The target is a Transposase IS4-like domain-containing protein from Eubacteriales.

Target sequence: MTWYKEYYAGESIAGKKERIKWKILHHAGQIEIYVIAVSSSPGNLLDIIPSWELMQKYYPKSELLIVGVDKGYENAMELAGMIVMDVYQKTGDFKVREYFLEKHREQLRKGHKWKSCS

Starting minibinder sequence: SLKSLPKRLAKFAIFNIGSFMMNVLASGTADIENYSKEDKKLAKKLEPEVKKIAKKAKKEGMTLSEVLSEFEEVLAEQ

Predicted complex (target, then binder):
Amino acid sequence: MTWYKEYYAGESIAGKKERIKWKILHHAGQIEIYVIAVSSSPGNLLDIIPSWELMQKYYPKSELLIVGVDKGYENAMELAGMIVMDVYQKTGDFKVREYFLEKHREQLRKGHKWKSCS
Amino acid sequence: SLKSLPKRLAKFAIFNIGSFMMNVLASGTADIENYSKEDKKLAKKLEPEVKKIAKKAKKEGMTLSEVLSEFEEVLAEQ
Repeated sequence: MTWYKEYYAGESIAGKKERIKWKILHHAGQIEIYVIAVSSSPGNLLDIIPSWELMQKYYPKSELLIVGVDKGYENAMELAGMIVMDVYQKTGDFKVREYFLEKHREQLRKGHKWKSCS
Repeated sequence: SLKSLPKRLAKFAIFNIGSFMMNVLASGTADIENYSKEDKKLAKKLEPEVKKIAKKAKKEGMTLSEVLSEFEEVLAEQ
């Protein structure tokens, strides 16, 4: 499970998003917290996953890229739509998966400070 | 309306048939291998019309609201 550096947060939790991420990463239970993910397996444009499912040891999360977080399923649905809108506004297209995978790769190169960056 | 757009988009982003339509719009194709039998059948039935809308949208420069309206009409006929 990997977090997109500039992940989206619902307005109701925007001031708490780093604490919420910390709790997910440290397996601290949180009621009504959902993540929005781009998976490696094509299907939906985005997936909404309850945070407590990510805490299960056997849950297949190694290929998940987390791009959003919100409190409440209906809020998470609306945030997913807003994420798609943001991608459209920035690119003029709906290639949501490709957008986040490319942006994530760019962020990894910058963040790791590799000697031979291409 | 711009205020209603995120809610309308949510149905197309996080559900199989909606995502199918958006993928065809974006890429001309969609991977439906993990869909239910019912959703696979519906996706195959709708594919020709969804492709026509996608081509029209790119050729005529349709707004997002106009594309979603066309997709919503397709779904309403089911």

All structures and binding effects described here are computational predictions, not experimental measurements.

The first trial makes the binder substitution I14L, which ranks about level with the starting design. In helix 1, I14 lies against target I48 and M77 and hydrogen bonds through its backbone to target N44. Leucine keeps these contacts and also reaches target L46 and D47, suggesting that either aliphatic shape fits. The starting design remains the baseline, the best design so far, on which each new substitution is made.

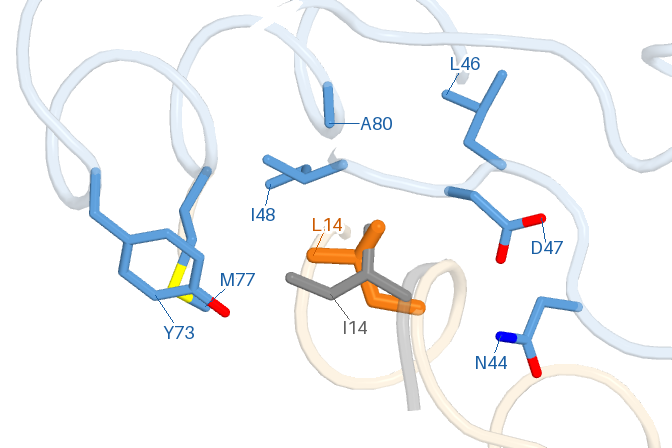
Binder substitution I14L, with the old side chain gray, the new one orange and target residues, including N44, I48 and M77, blue. These views use one predicted model apiece and draw its polar contacts as dashes; the text counts only contacts that most of the models share.

With D31Y, the design ranks far lower. Binder D31 sits in a loop and rests against target P42, whereas the tyrosine variant cannot be placed reliably on the target. The loop may not accommodate a bulky ring, or may depend on the aspartate for its shape.

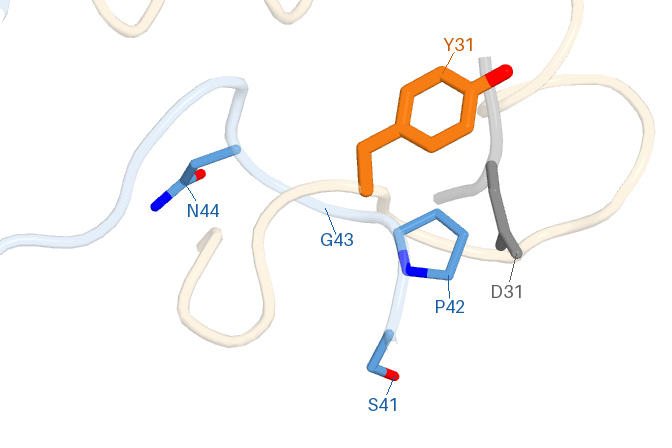
D31Y laid onto the baseline pose, near target S41, P42, G43 and N44.

D31F, at the same loop position, also ranks far below the baseline. Phenylalanine offers a nonpolar face that could in principle stack on target P42, yet no dependable binding mode emerges. Since both aromatic residues fare badly, the tyrosine hydroxyl is unlikely to explain the previous result.

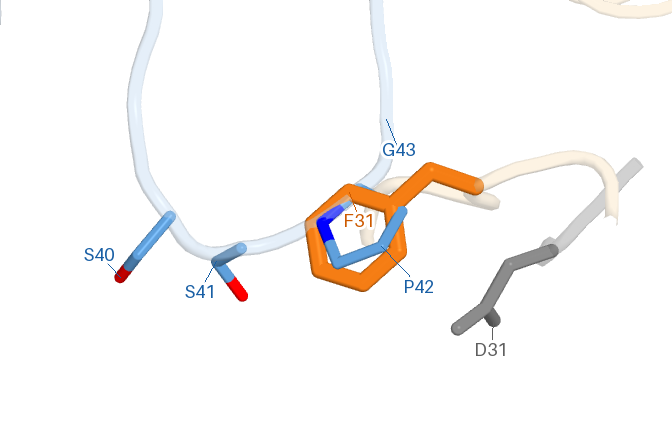
D31F superimposed on the baseline pose, beside target S40, S41, P42 and G43.

The next trial introduces A13R in helix 1, and the modelled interface deteriorates sharply. Binder A13 nestles against target L45 and forms backbone-to-backbone hydrogen bonds with target L45 and L46. The arginine variant has no well-defined position on the target. So close an approach of the main chains probably leaves little room for a long, charged side chain.

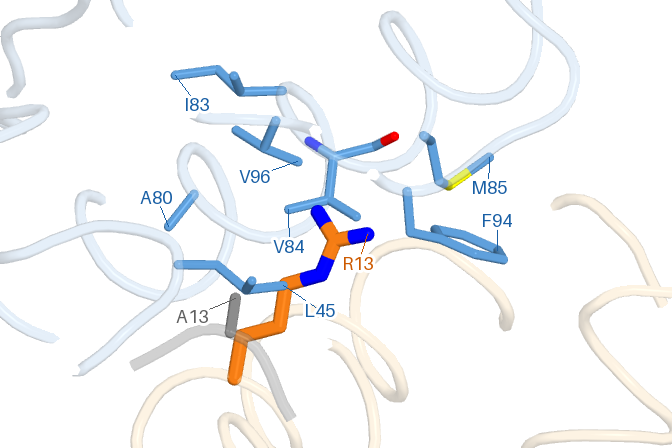
A13R laid onto the baseline pose, with target residues including L45, V84, M85 and F94.

A13L likewise ranks far lower. Leucine is chemically suited to the alanine's hydrophobic neighbor, target L45, but the predicted complex is again uncertain. Charge cannot account for both results at this position, so excess size is the simpler inference.

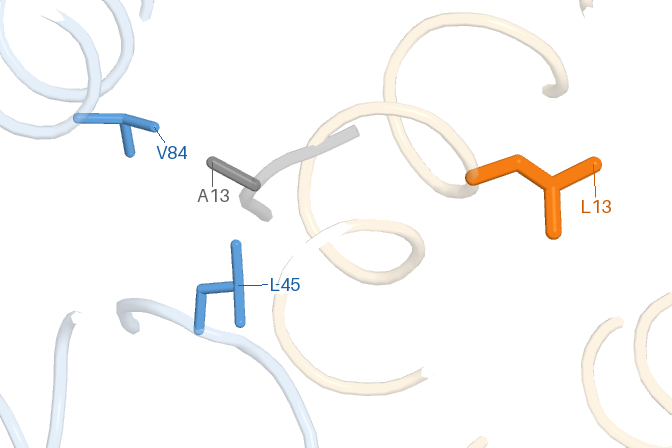
A13L overlaid on the baseline pose, next to target L45 and V84.

F15Y, in the loop after helix 1, ranks lower than the baseline. Binder F15 only grazes target N44 and Y73, and the tyrosine grazes N44 alone. Elsewhere, binder P6 and Y35 gain contacts with target E78 and G43, respectively, while binder D31 loses target P42 and binder L64 loses target Y88. The added hydroxyl may act indirectly, by shifting how the binder sits.

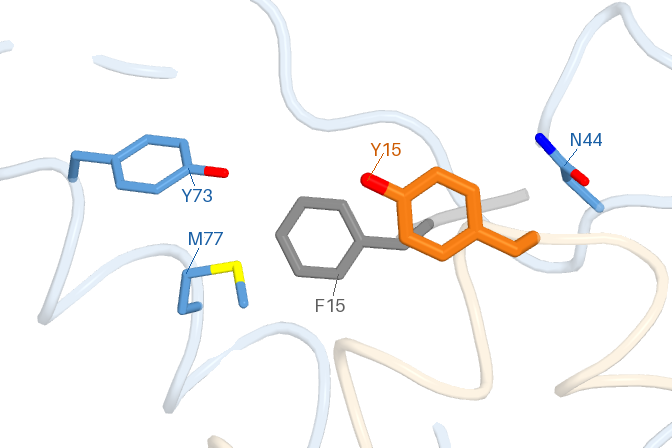
F15Y shown with target N44, Y73 and M77.

The modelled interface deteriorates severely with D31P. In place of a complex in which binder D31 meets target P42, there is no trustworthy arrangement of the two chains. Proline restricts the backbone, but it also removes the aspartate, as the aromatic substitutions do, and that shared loss may matter more.

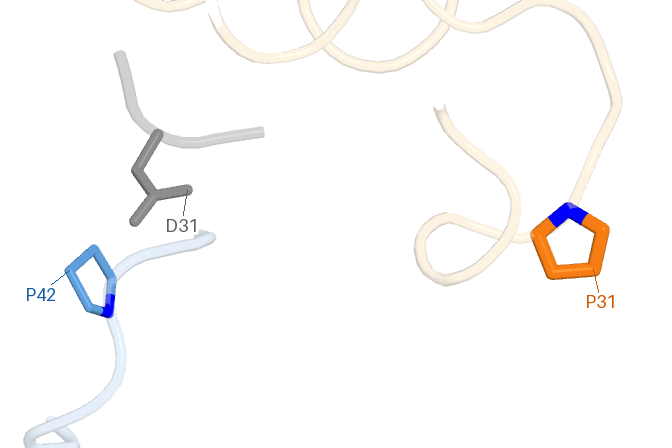
D31P placed on the baseline pose, alongside target P42.

N34L, further along the same binder loop, ranks far lower too. The asparagine makes only marginal contact with target P42, yet the leucine variant lacks a reliable docking position. That contact does not explain so large an effect, although the polar amide may help organize the loop.

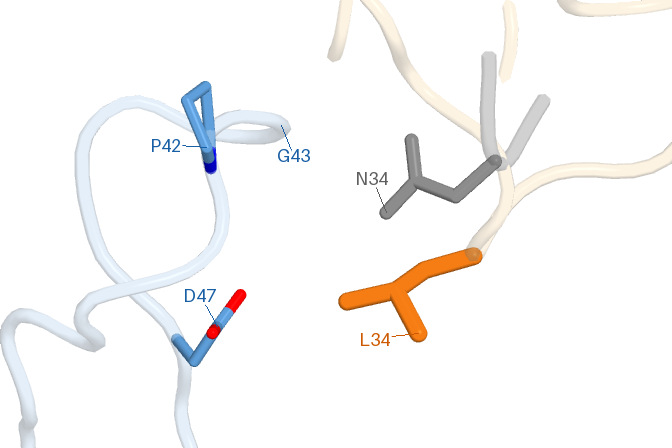
N34L laid onto the baseline pose, near target P42, G43 and D47.

With P6Y in helix 1, the modelled interface improves. Binder P6 lies against G81, M82 and M85 on a target helix, and tyrosine retains them while extending to target E78. Because glycine has no side chain, target G81 plausibly leaves a shallow hollow that a flat ring can cover, flanked by the methionines. Binder A10 also gains target A80, and binder L64 shifts from target Y88 to M85. P6Y is carried forward into the new baseline.

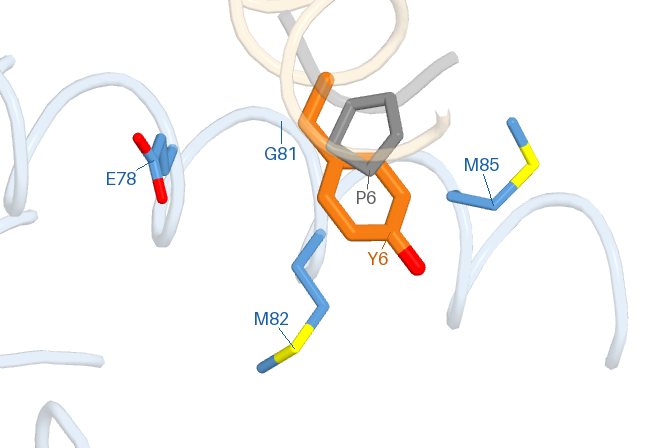
P6Y shown with target E78, G81, M82 and M85.

On this baseline, I14W ranks far lower. Tryptophan preserves the backbone hydrogen bond to target N44 and the contact with target I48, but loses target M77. Binder S19 and D31 also lose their packing against target N44 and P42, respectively. Given that leucine is tolerated in the starting design, the site appears to suit a medium aliphatic side chain better than a broad, rigid indole.

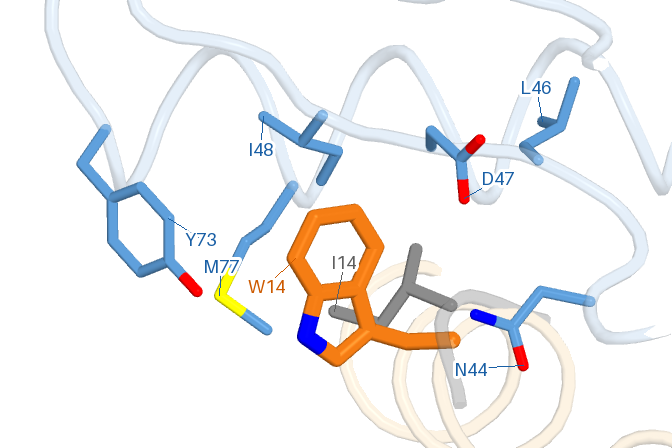
I14W among target residues including N44, I48, Y73 and M77.

N23D, in helix 2, lowers the ranking. In the current baseline, binder N23 lightly brushes target L45 and F94, whereas the aspartate brushes target K95 without forming a salt bridge. Binder S19 and Y35 gain target loop contacts, but binder L5, M22 and D31 lose target M85, L45 and P42, respectively. The new charge may shift the binder at the expense of hydrophobic packing.

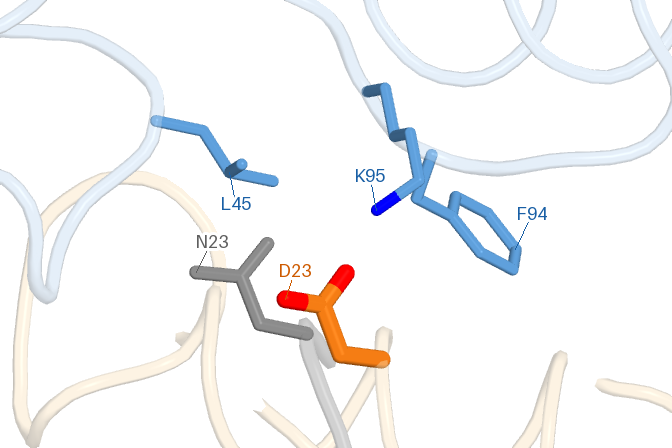
N23D beside target L45, F94 and K95.

Y6F causes a large deterioration of the modelled interface. Binder Y6 spans target E78, G81, M82 and M85, but with its hydroxyl removed the binder cannot be positioned with confidence. The contacts do not explain this: no hydrogen bond is seen for the hydroxyl, and the starting design docks with proline here.

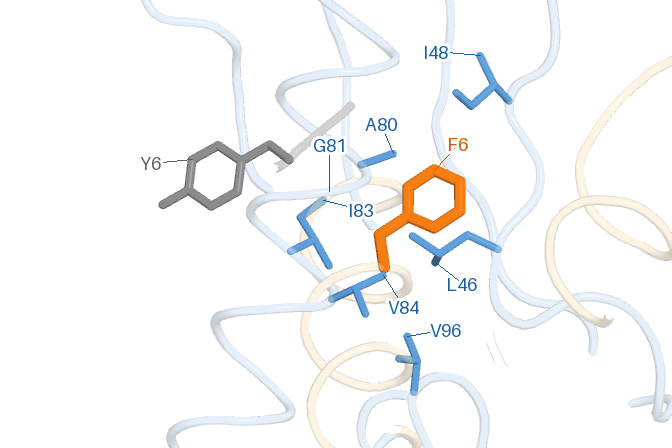
Y6F superimposed on the baseline pose, with target residues including L46, A80, G81 and V84.

The ranking is essentially unchanged by S27Y in helix 2. Binder S27 scarcely reaches target K95, while tyrosine lies against it and hydrogen bonds to target E98. Binder N16 and N23 also gain hydrogen bonds, although binder A10 loses target A80. The new polar contacts may do little more than replace interactions with water, and the substitution is not retained.

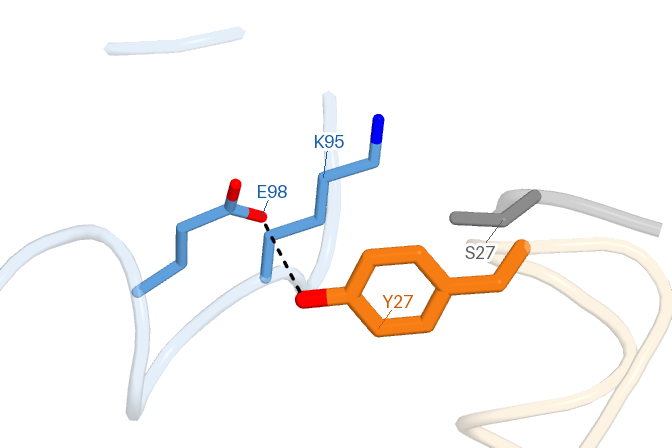
S27Y shown with target K95 and E98.

Y6V ranks below the baseline. Valine still touches target E78, G81 and M82 but no longer reaches M85, and binder K7 loses its packing against target E78. A short, branched side chain probably covers this helical surface less fully than tyrosine. Reach alone is an incomplete explanation, however, because the larger phenylalanine fares worse still.

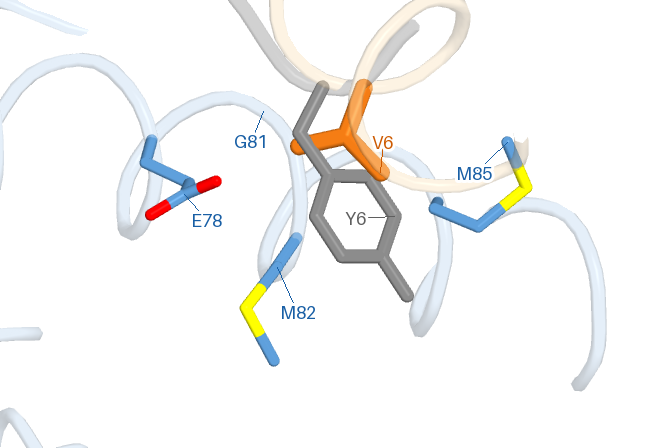
Y6V next to target E78, G81, M82 and M85.

The trial of N34P gives a far lower ranking. In this baseline, binder N34 hydrogen bonds to the backbone of target P42, and the proline variant yields no credible complex. Neither proline nor leucine has a side chain able to donate such a bond, which is consistent with a role for the amide. The bond is absent from the starting design, however, so loop shape may be the common factor.

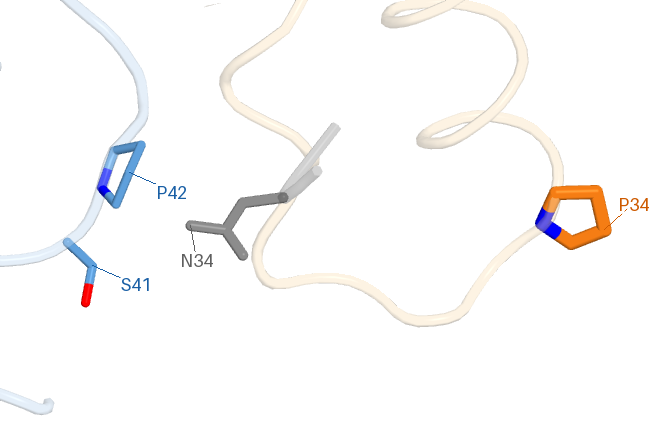
N34P overlaid on the baseline pose, near target S41 and P42.

D31E also ranks far lower. Glutamate keeps the charge of the aspartate that rests on target P42 and adds just one methylene group, yet the binder's placement becomes uncertain. Together with the tyrosine, phenylalanine and proline variants, this suggests that the loop needs the particular geometry of aspartate and that negative charge is not enough.

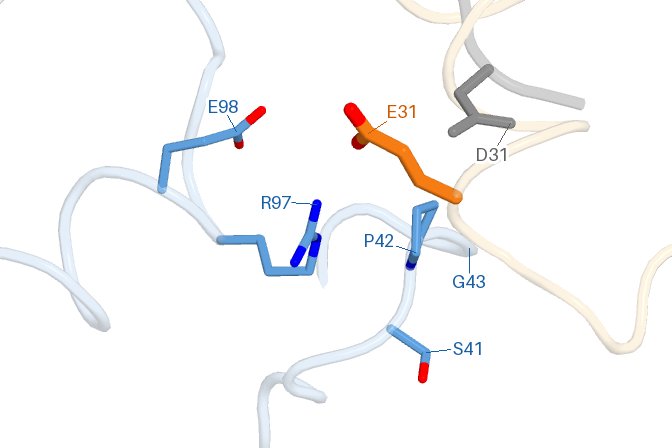
D31E laid onto the baseline pose, with target S41, P42, G43, R97 and E98.

M22L, in helix 2, ranks higher than the baseline. Binder M22 contacts target L45 and F94, whereas leucine contacts only F94. Elsewhere, binder K7 gains target M77, and binder N16 settles against target G43 and hydrogen bonds to the backbone of target N44, while binder D31 leaves target P42. The shorter, less flexible leucine may keep the hydrophobic contact while letting the start of helix 2 sit closer to the target loop. M22L is carried forward.

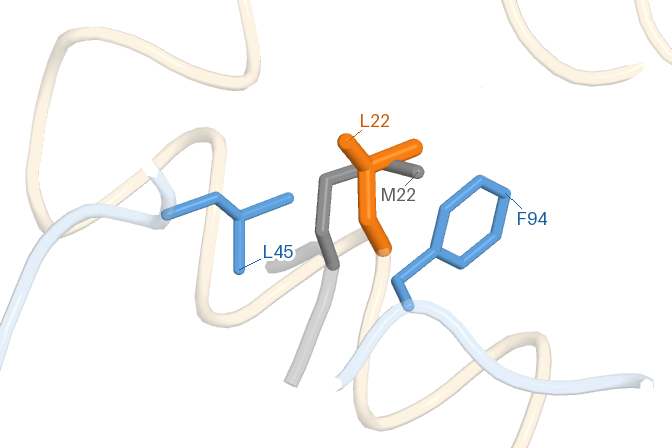
M22L shown with target L45 and F94.

The best design overall is P6Y/M22L, which ranks far higher than the starting design and has a confidently predicted interface.

Final minibinder sequence: SLKSLYKRLAKFAIFNIGSFMLNVLASGTADIENYSKEDKKLAKKLEPEVKKIAKKAKKEGMTLSEVLSEFEEVLAEQ

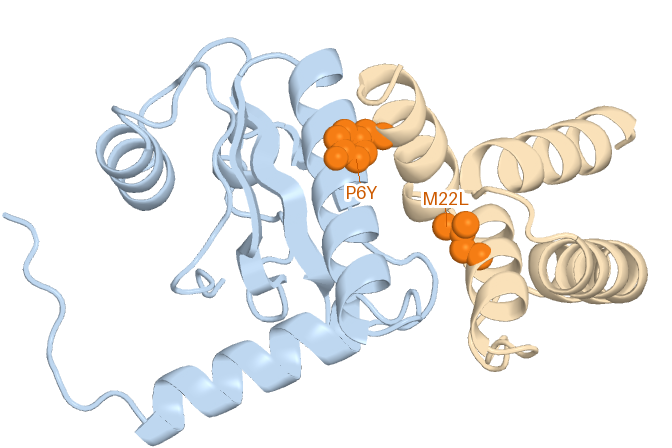
The whole final complex, with the target pale blue, the binder pale orange and the P6Y/M22L side chains as orange spheres.

The predictions favor a binder whose first helix covers the largely hydrophobic target surface formed by M77, A80, G81, M82, V84 and M85. Tyrosine is preferred at binder position 6 over proline, valine and phenylalanine. Binder L5, L9, A10 and L64 supply the surrounding nonpolar packing, and binder K7 adds a salt bridge to target E74, although none of these positions was varied. Position 13 favors a small alanine where the binder backbone pairs with target L45 and L46. Position 14 favors isoleucine or leucine against target I48 and M77.

In helix 2, the predictions favor leucine over methionine at binder position 22, facing target F94, with binder N16 and S19 hydrogen bonding to the backbone of target N44 and L45. They also favor keeping binder F15, N23, D31 and N34, even though these make little direct contact in the final complex. The changes to avoid are bulk at position 13, tryptophan at 14, tyrosine at 15, aspartate at 23 and loss of the short polar loop residues at 31 and 34. Extra contacts with target K95 and E98 from a tyrosine at position 27 bring no clear gain in predicted binding.